The target was a bacterial acyl dehydratase: MPPPVTRAMLALYAGASGDHNPIHIDSDAAVAAGLEDVIAHGMLSMAFLGRMLTARVPVEDLVSFRVTFRAPTPVHARPRCTARVVSVDPPADGSDGPRTARLDLTVRLEDGPVTVRGEAVVRLRDTGAVPAPPH

The starting design was a 90-residue minibinder: EEEERDKEIEELWNFVVKELGLPKADKRQFKAFKKFWKEIFPEDAPKPRLRLEAFLLLLGYLKGQPSPGSTFEIRLKKDGSFSISYKSPQ

Predicted structure:
Amino acid sequence: MPPPVTRAMLALYAGASGDHNPIHIDSDAAVAAGLEDVIAHGMLSMAFLGRMLTARVPVEDLVSFRVTFRAPTPVHARPRCTARVVSVDPPADGSDGPRTARLDLTVRLEDGPVTVRGEAVVRLRDTGAVPAPPH
Amino acid sequence: EEEERDKEIEELWNFVVKELGLPKADKRQFKAFKKFWKEIFPEDAPKPRLRLEAFLLLLGYLKGQPSPGSTFEIRLKKDGSFSISYKSPQ
């Protein structure tokens, strides 16, 4: 699970990413921009989904990974990532190659809105298992 | 060992910098990346399979806050490289 979004995390991410937009760092700037407080970089939430995916499948088997940003992630939020298998498809060429799974991905803030929706297509190798979203 | 873990983190950093076409030797960004990784993802010791996670963390070089409805896609190409696209809402 992703850790809670803290000011320290956002400061470290700003340094790591090079995105120093003050709405992620300076509460006064965020308030002046119409926010309640600083917000996370949008790409940080995509990274949480990426971490969930690559914990379960090798990156070589990640055929595609797409996200749509829905809402900002405020500081102190507790993001929760889920994945759901939508379909399992045979190899497109009709071979005995690996099947693929299409995953529906979500980041939802605890007691809050969906901030990111996503989709991934992954190859199924040894077991064919793509982790179901447990709760 | 901590030194082996630091080398693995540096290798991951260099991989992602290459994929994004960033200047290789920005020591300040690497220091921040290493600190961020160790504090935020302690169970995810840097391994080749974790390159996507680090890659996504560095995509903040795609400047600006994404608007609601913006879409970002990574697709694995046949040669093992990634293609990247970003699309504003329409």

The site combines a helical face, including the target's L12, Y13, M43, M46, A47 and R51, with a strand running from V63 to F69. The binder began with its second and third helices against that face and its first strand paired with the target's. Nothing was measured in a lab: every structure and effect came from computational prediction.

Substitutions always refer to the binder, and the residues they touch belong to the target. The parent sequence means the best design up to that point.

The first variant combined F33->L, E53->K, Y61->L and F72->W. F33 had rested on A16, E53 on G50 and R51 with a hydrogen bond to T54, Y61 on S17, and F72 on M43 and M46. Predicted affinity was far lower than the parent's. No reliable pose emerged. A lysine beside the target's R51 may have been repelled, but any of the substitutions could be responsible.

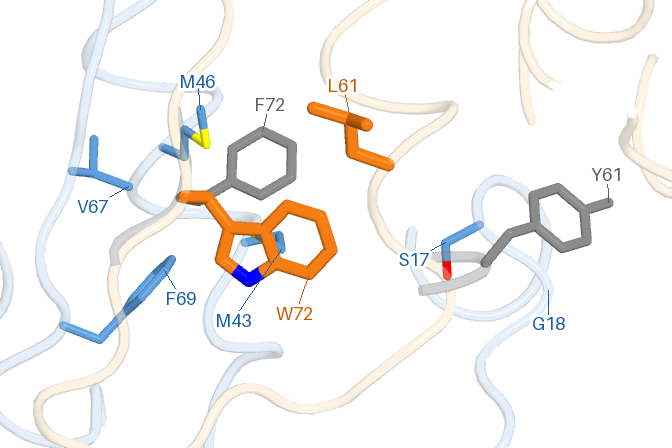
F72->W and Y61->L near target S17, M43 and M46, with old side chains gray, new ones orange and target residues blue. The close-ups each come from a single predicted structure, whose polar contacts are dashed; the discussion ignores those that don't recur across predictions.

Next came D44->E, L52->M, L57->D and G60->H. D44 had formed a salt bridge with R51, L52 lay against T54, V59 and L62, L57 against Y13 and A47, and G60 only grazed the target. The way I see it, this was a large predicted loss for binding. The binder could not be placed with confidence. Burying aspartate where leucine had been is one plausible cost.

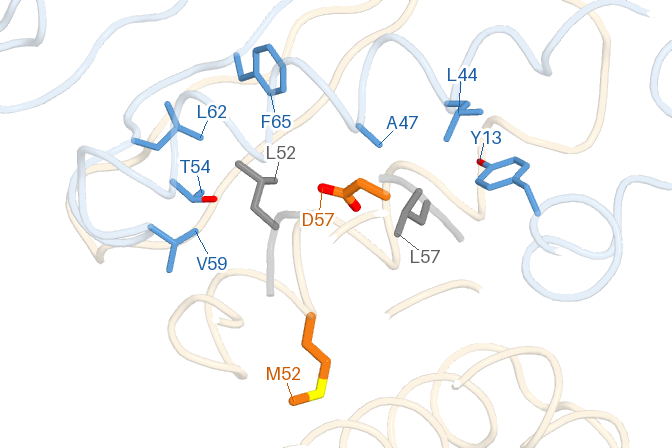
L52->M and L57->D, laid onto the parent's pose, near target Y13, A47, T54 and V59.

L52->K and L57->I revisited those leucines, with the same neighbours. Against the parent sequence, the pair was predicted to lose heavily on binding. Again the pose was uncertain. Even mild changes may be unwelcome in this packed region, though neither position was tested alone.

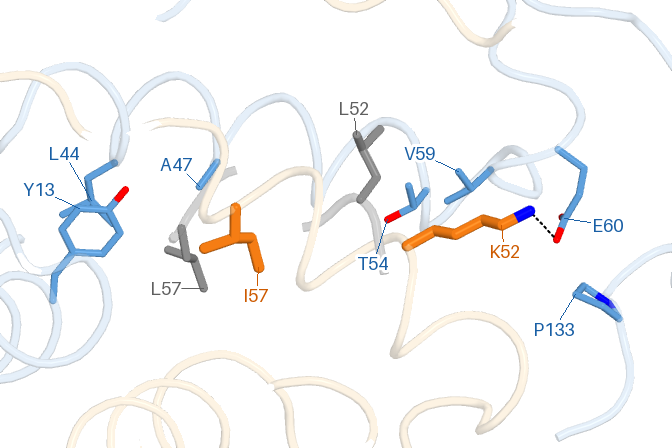
L57->I and L52->K near target Y13, A47, T54 and V59.

I40->V shortened a side chain touching M9, while G60->D added one where glycine had skimmed Y13, S17, D19 and M43. My comment here: the pair seemed to hurt predicted binding. Without a trustworthy pose, I can only suspect repulsion from the target's D19.

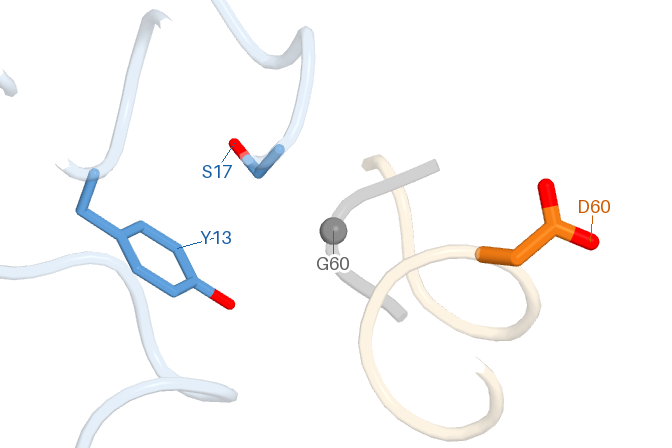
G60->D, laid onto the parent's pose, near target Y13 and S17.

Another variant joined A32->Y and I74->H. A32 had sat against G15, and I74 covered M46 while pairing its backbone with F65. Basically, this pushed predicted binding downward. The model settled on no clear arrangement. Tyrosine may have been too bulky, or histidine too polar for a methionine surface.

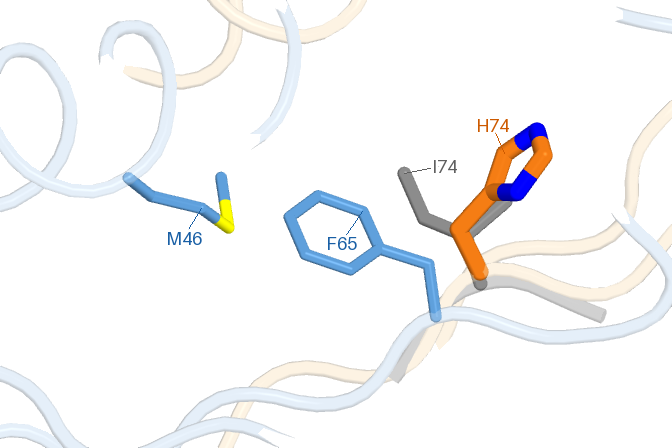
I74->H near target M46 and F65.

Then came Q29->I, E43->Q, D44->W and P66->S. Q29 had hydrogen-bonded to the A16 backbone, E43 had no lasting contact, D44 paired with R51, and P66 leaned on G42 and F69. Under these substitutions, expected affinity went down. The pose was unresolved, but isoleucine and tryptophan could not have kept the old hydrogen bond and salt bridge.

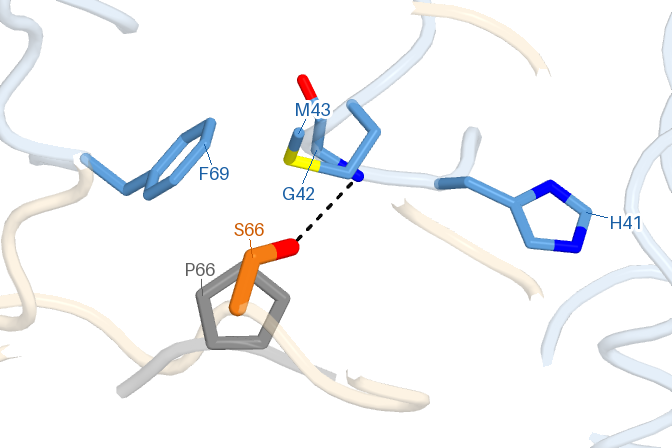
P66->S near target G42 and F69.

F36->L and R75->L replaced a ring lying on L12 and Y13 and an arginine lying on S64. Predicted affinity was similar to that of the parent, which was retained. Both leucines kept those contacts, although the binder's E39 and I40 lost theirs. Apparently neither the ring nor the charge was essential.

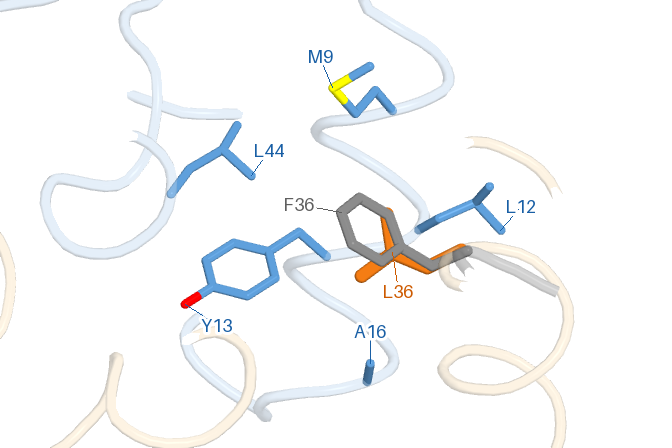
F36->L near target L12, Y13 and A16.

F36->W and I40->N again changed the residue over L12 and Y13, together with the one touching M9. I read this as a predicted gain for binding, and it became the parent sequence. W36 spread across M9, L12, Y13, A16 and L44, while N40 just brushed R51. The larger ring probably filled this hydrophobic patch better, though its effect was not separated from the asparagine's.

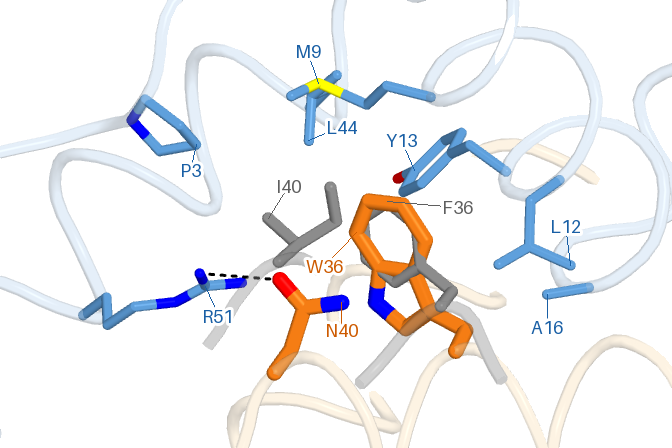
F36->W and I40->N near target M9, L12, Y13, L44 and R51.

R75->G removed the side chain on S64, and F82->W enlarged a second-strand residue with no consistent target contact. Against the new parent, this was expected to lose badly on binding. No convincing pose was found. Since leucine had been tolerated at 75, glycine's flexibility may have loosened the strand, or tryptophan may have disturbed the fold.

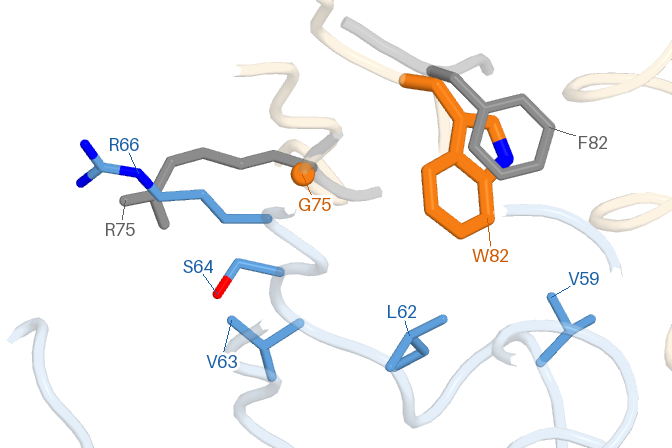
R75->G and F82->W near target V59, V63 and S64.

G60->N came with F72->V. The glycine had hardly reached D19 and M43, while F72 packed against M43, M46 and F69 and paired with the V67 backbone. This seemed to help predicted binding greatly, and both were carried forward. N60 hydrogen-bonded to Y13 and the M43 backbone and lay against H41 and M43. V72 kept the ring's contacts. A neutral amide may suit this partly polar spot, and valine generally favors strands, so either could have contributed.

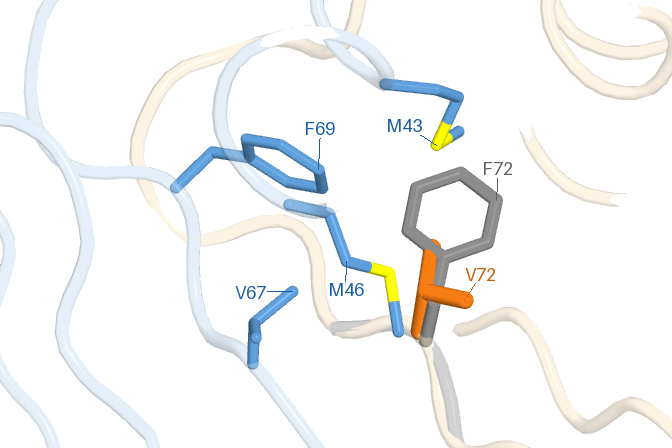
F72->V near target M43, M46, V67 and F69.

The next variant carried E53->D, L58->K, R75->T and L76->A. E53 had a salt bridge with R51, L58 touched S17, R75 touched S64, and L76 covered V59 and E60. Together they drove predicted binding sharply downward. D53 kept the salt bridge and K58 hydrogen-bonded to the backbone of A16 and S17, but T75 scarcely met the target and A76 made only a backbone bond to V63. Lost packing along the strand may have outweighed the new bonds.

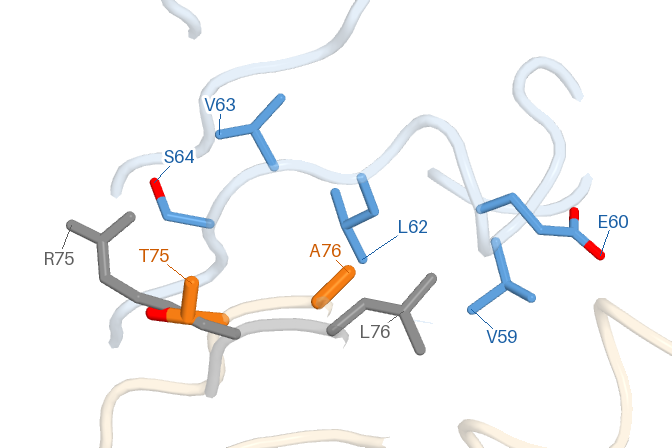
L76->A and R75->T near target V59, E60, V63 and S64.

A32->L and E73->D altered an alanine on G15 and A16 and a glutamate on R66. Modelled affinity went down steeply. D73 gained a salt bridge with R66, but L32 touched only G15, and the binder's N60 traded its bond to Y13 for one to D19. As with tyrosine earlier, extra bulk at 32 may have kept the helices apart.

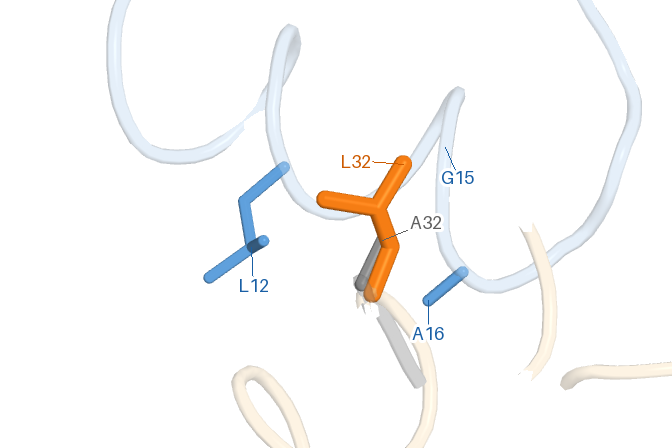
A32->L near target L12, G15 and A16.

E53->Y, L59->Y, N60->S and P68->D followed. E53 had paired with R51, L59 lay on M43, N60 bonded to Y13 and M43, and P68 grazed F69 and R70. Predicted affinity was lower than the parent's. Y53 packed against A47 and R51, Y59 stayed on M43, S60 bonded to D19 instead, and D68 met R70. Losing the salt bridge and the asparagine's reach could explain the decline.

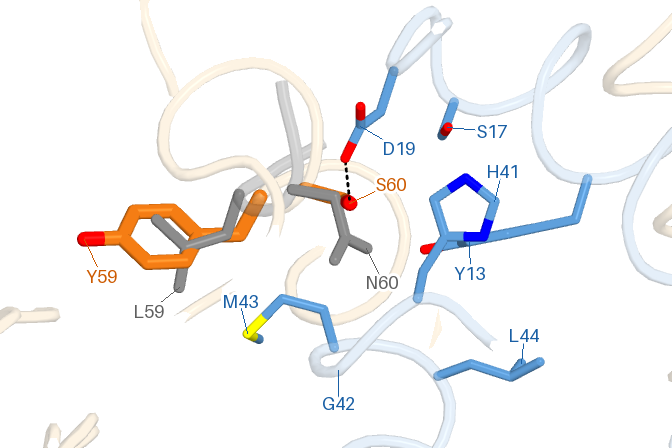
N60->S and L59->Y near target Y13, D19, H41 and M43.

E39->F and Q65->M replaced a glutamate just reaching L12 and a glutamine that touched I23 and I39 and hydrogen-bonded to the G42 backbone. To my eye, this was a large loss for computed binding. F39 packed against M9 and L12, and M65 shifted to H24 and H41. The bond to G42 disappeared, as did the one from binder N60 to M43, and the added hydrophobic contact apparently did not compensate.

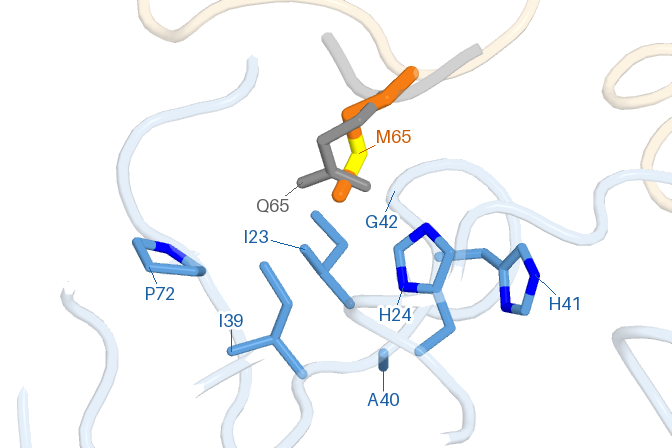
Q65->M near target I23, H24, H41 and G42.

P48->K, L56->I, L59->A and K63->V all fell in the third helix. P48 had touched V59, L56 lay on M46 and A47, and L59 and K63 both met M43. Against the parent, this variant was predicted to win on binding, and it took the parent's place. I56 added M43, V63 stayed on it, and K48 and A59 made only glancing contact. The binder's L52 gained G50, T54 and F65, although N60 lost its bonds to Y13 and M43. Compact side chains may have let the helix settle more snugly, but no single substitution can be credited.

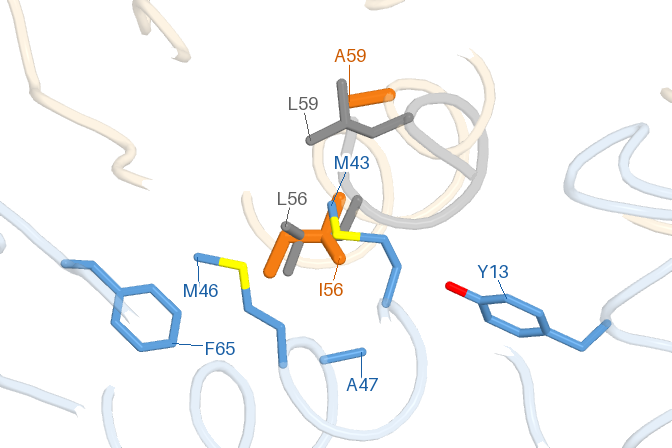
L56->I and L59->A near target M43, M46 and A47.

I56->Y and S70->K changed the isoleucine over M43, M46 and A47 and a serine whose backbone paired with F69. This seemed to hurt predicted binding severely. K70 kept the pairing, but Y56 left M43 and reached G50 and F65, while the binder's Q29 and N40 lost hydrogen bonds to S17 and R51. The ring may have been too large and shifted the helices.

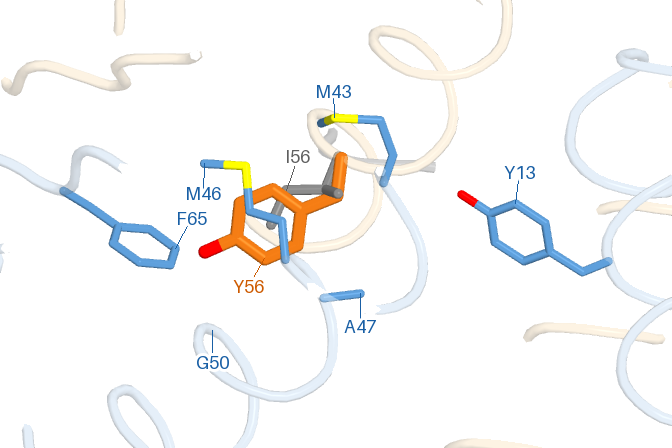
I56->Y near target M43, M46, A47, G50 and F65.

The best design overall kept F36->W, I40->N, G60->N, F72->V, P48->K, L56->I, L59->A and K63->V. It had a confidently modelled interface and far better predicted binding than the start.

Its sequence was: EEEERDKEIEELWNFVVKELGLPKADKRQFKAFKKWWKENFPEDAPKKRLRLEAFILLANYLVGQPSPGSTVEIRLKKDGSFSISYKSPQ

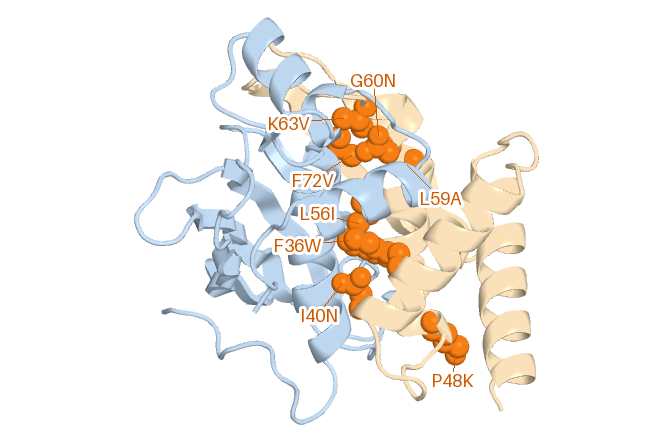
The whole final complex, target pale blue and binder pale orange, with side chains that differ from the start as orange spheres.

So what does this target want? With the caution that substitutions always came in groups, the predictions favor a large aromatic at binder position 36 over the target's L12 and Y13, and a small residue at 32 against G15 and A16. They favor leucines at 52 and 57, and compact aliphatic side chains at 56, 63 and 72 around the target's M43 and M46. Polar contacts fit best as glutamate at 53 facing R51 and asparagine at 60 near D19. The binder's strand from 69 to 76 should stay paired with the target's, keeping hydrophobic side chains at 74 and 76.

The predictions argue against bulk at 32, tyrosine at 56, charge at 52 or 57, glycine at 75, and giving up glutamine at 65. A new salt bridge or hydrophobic contact was no guarantee of a predicted gain when existing contacts were lost with it.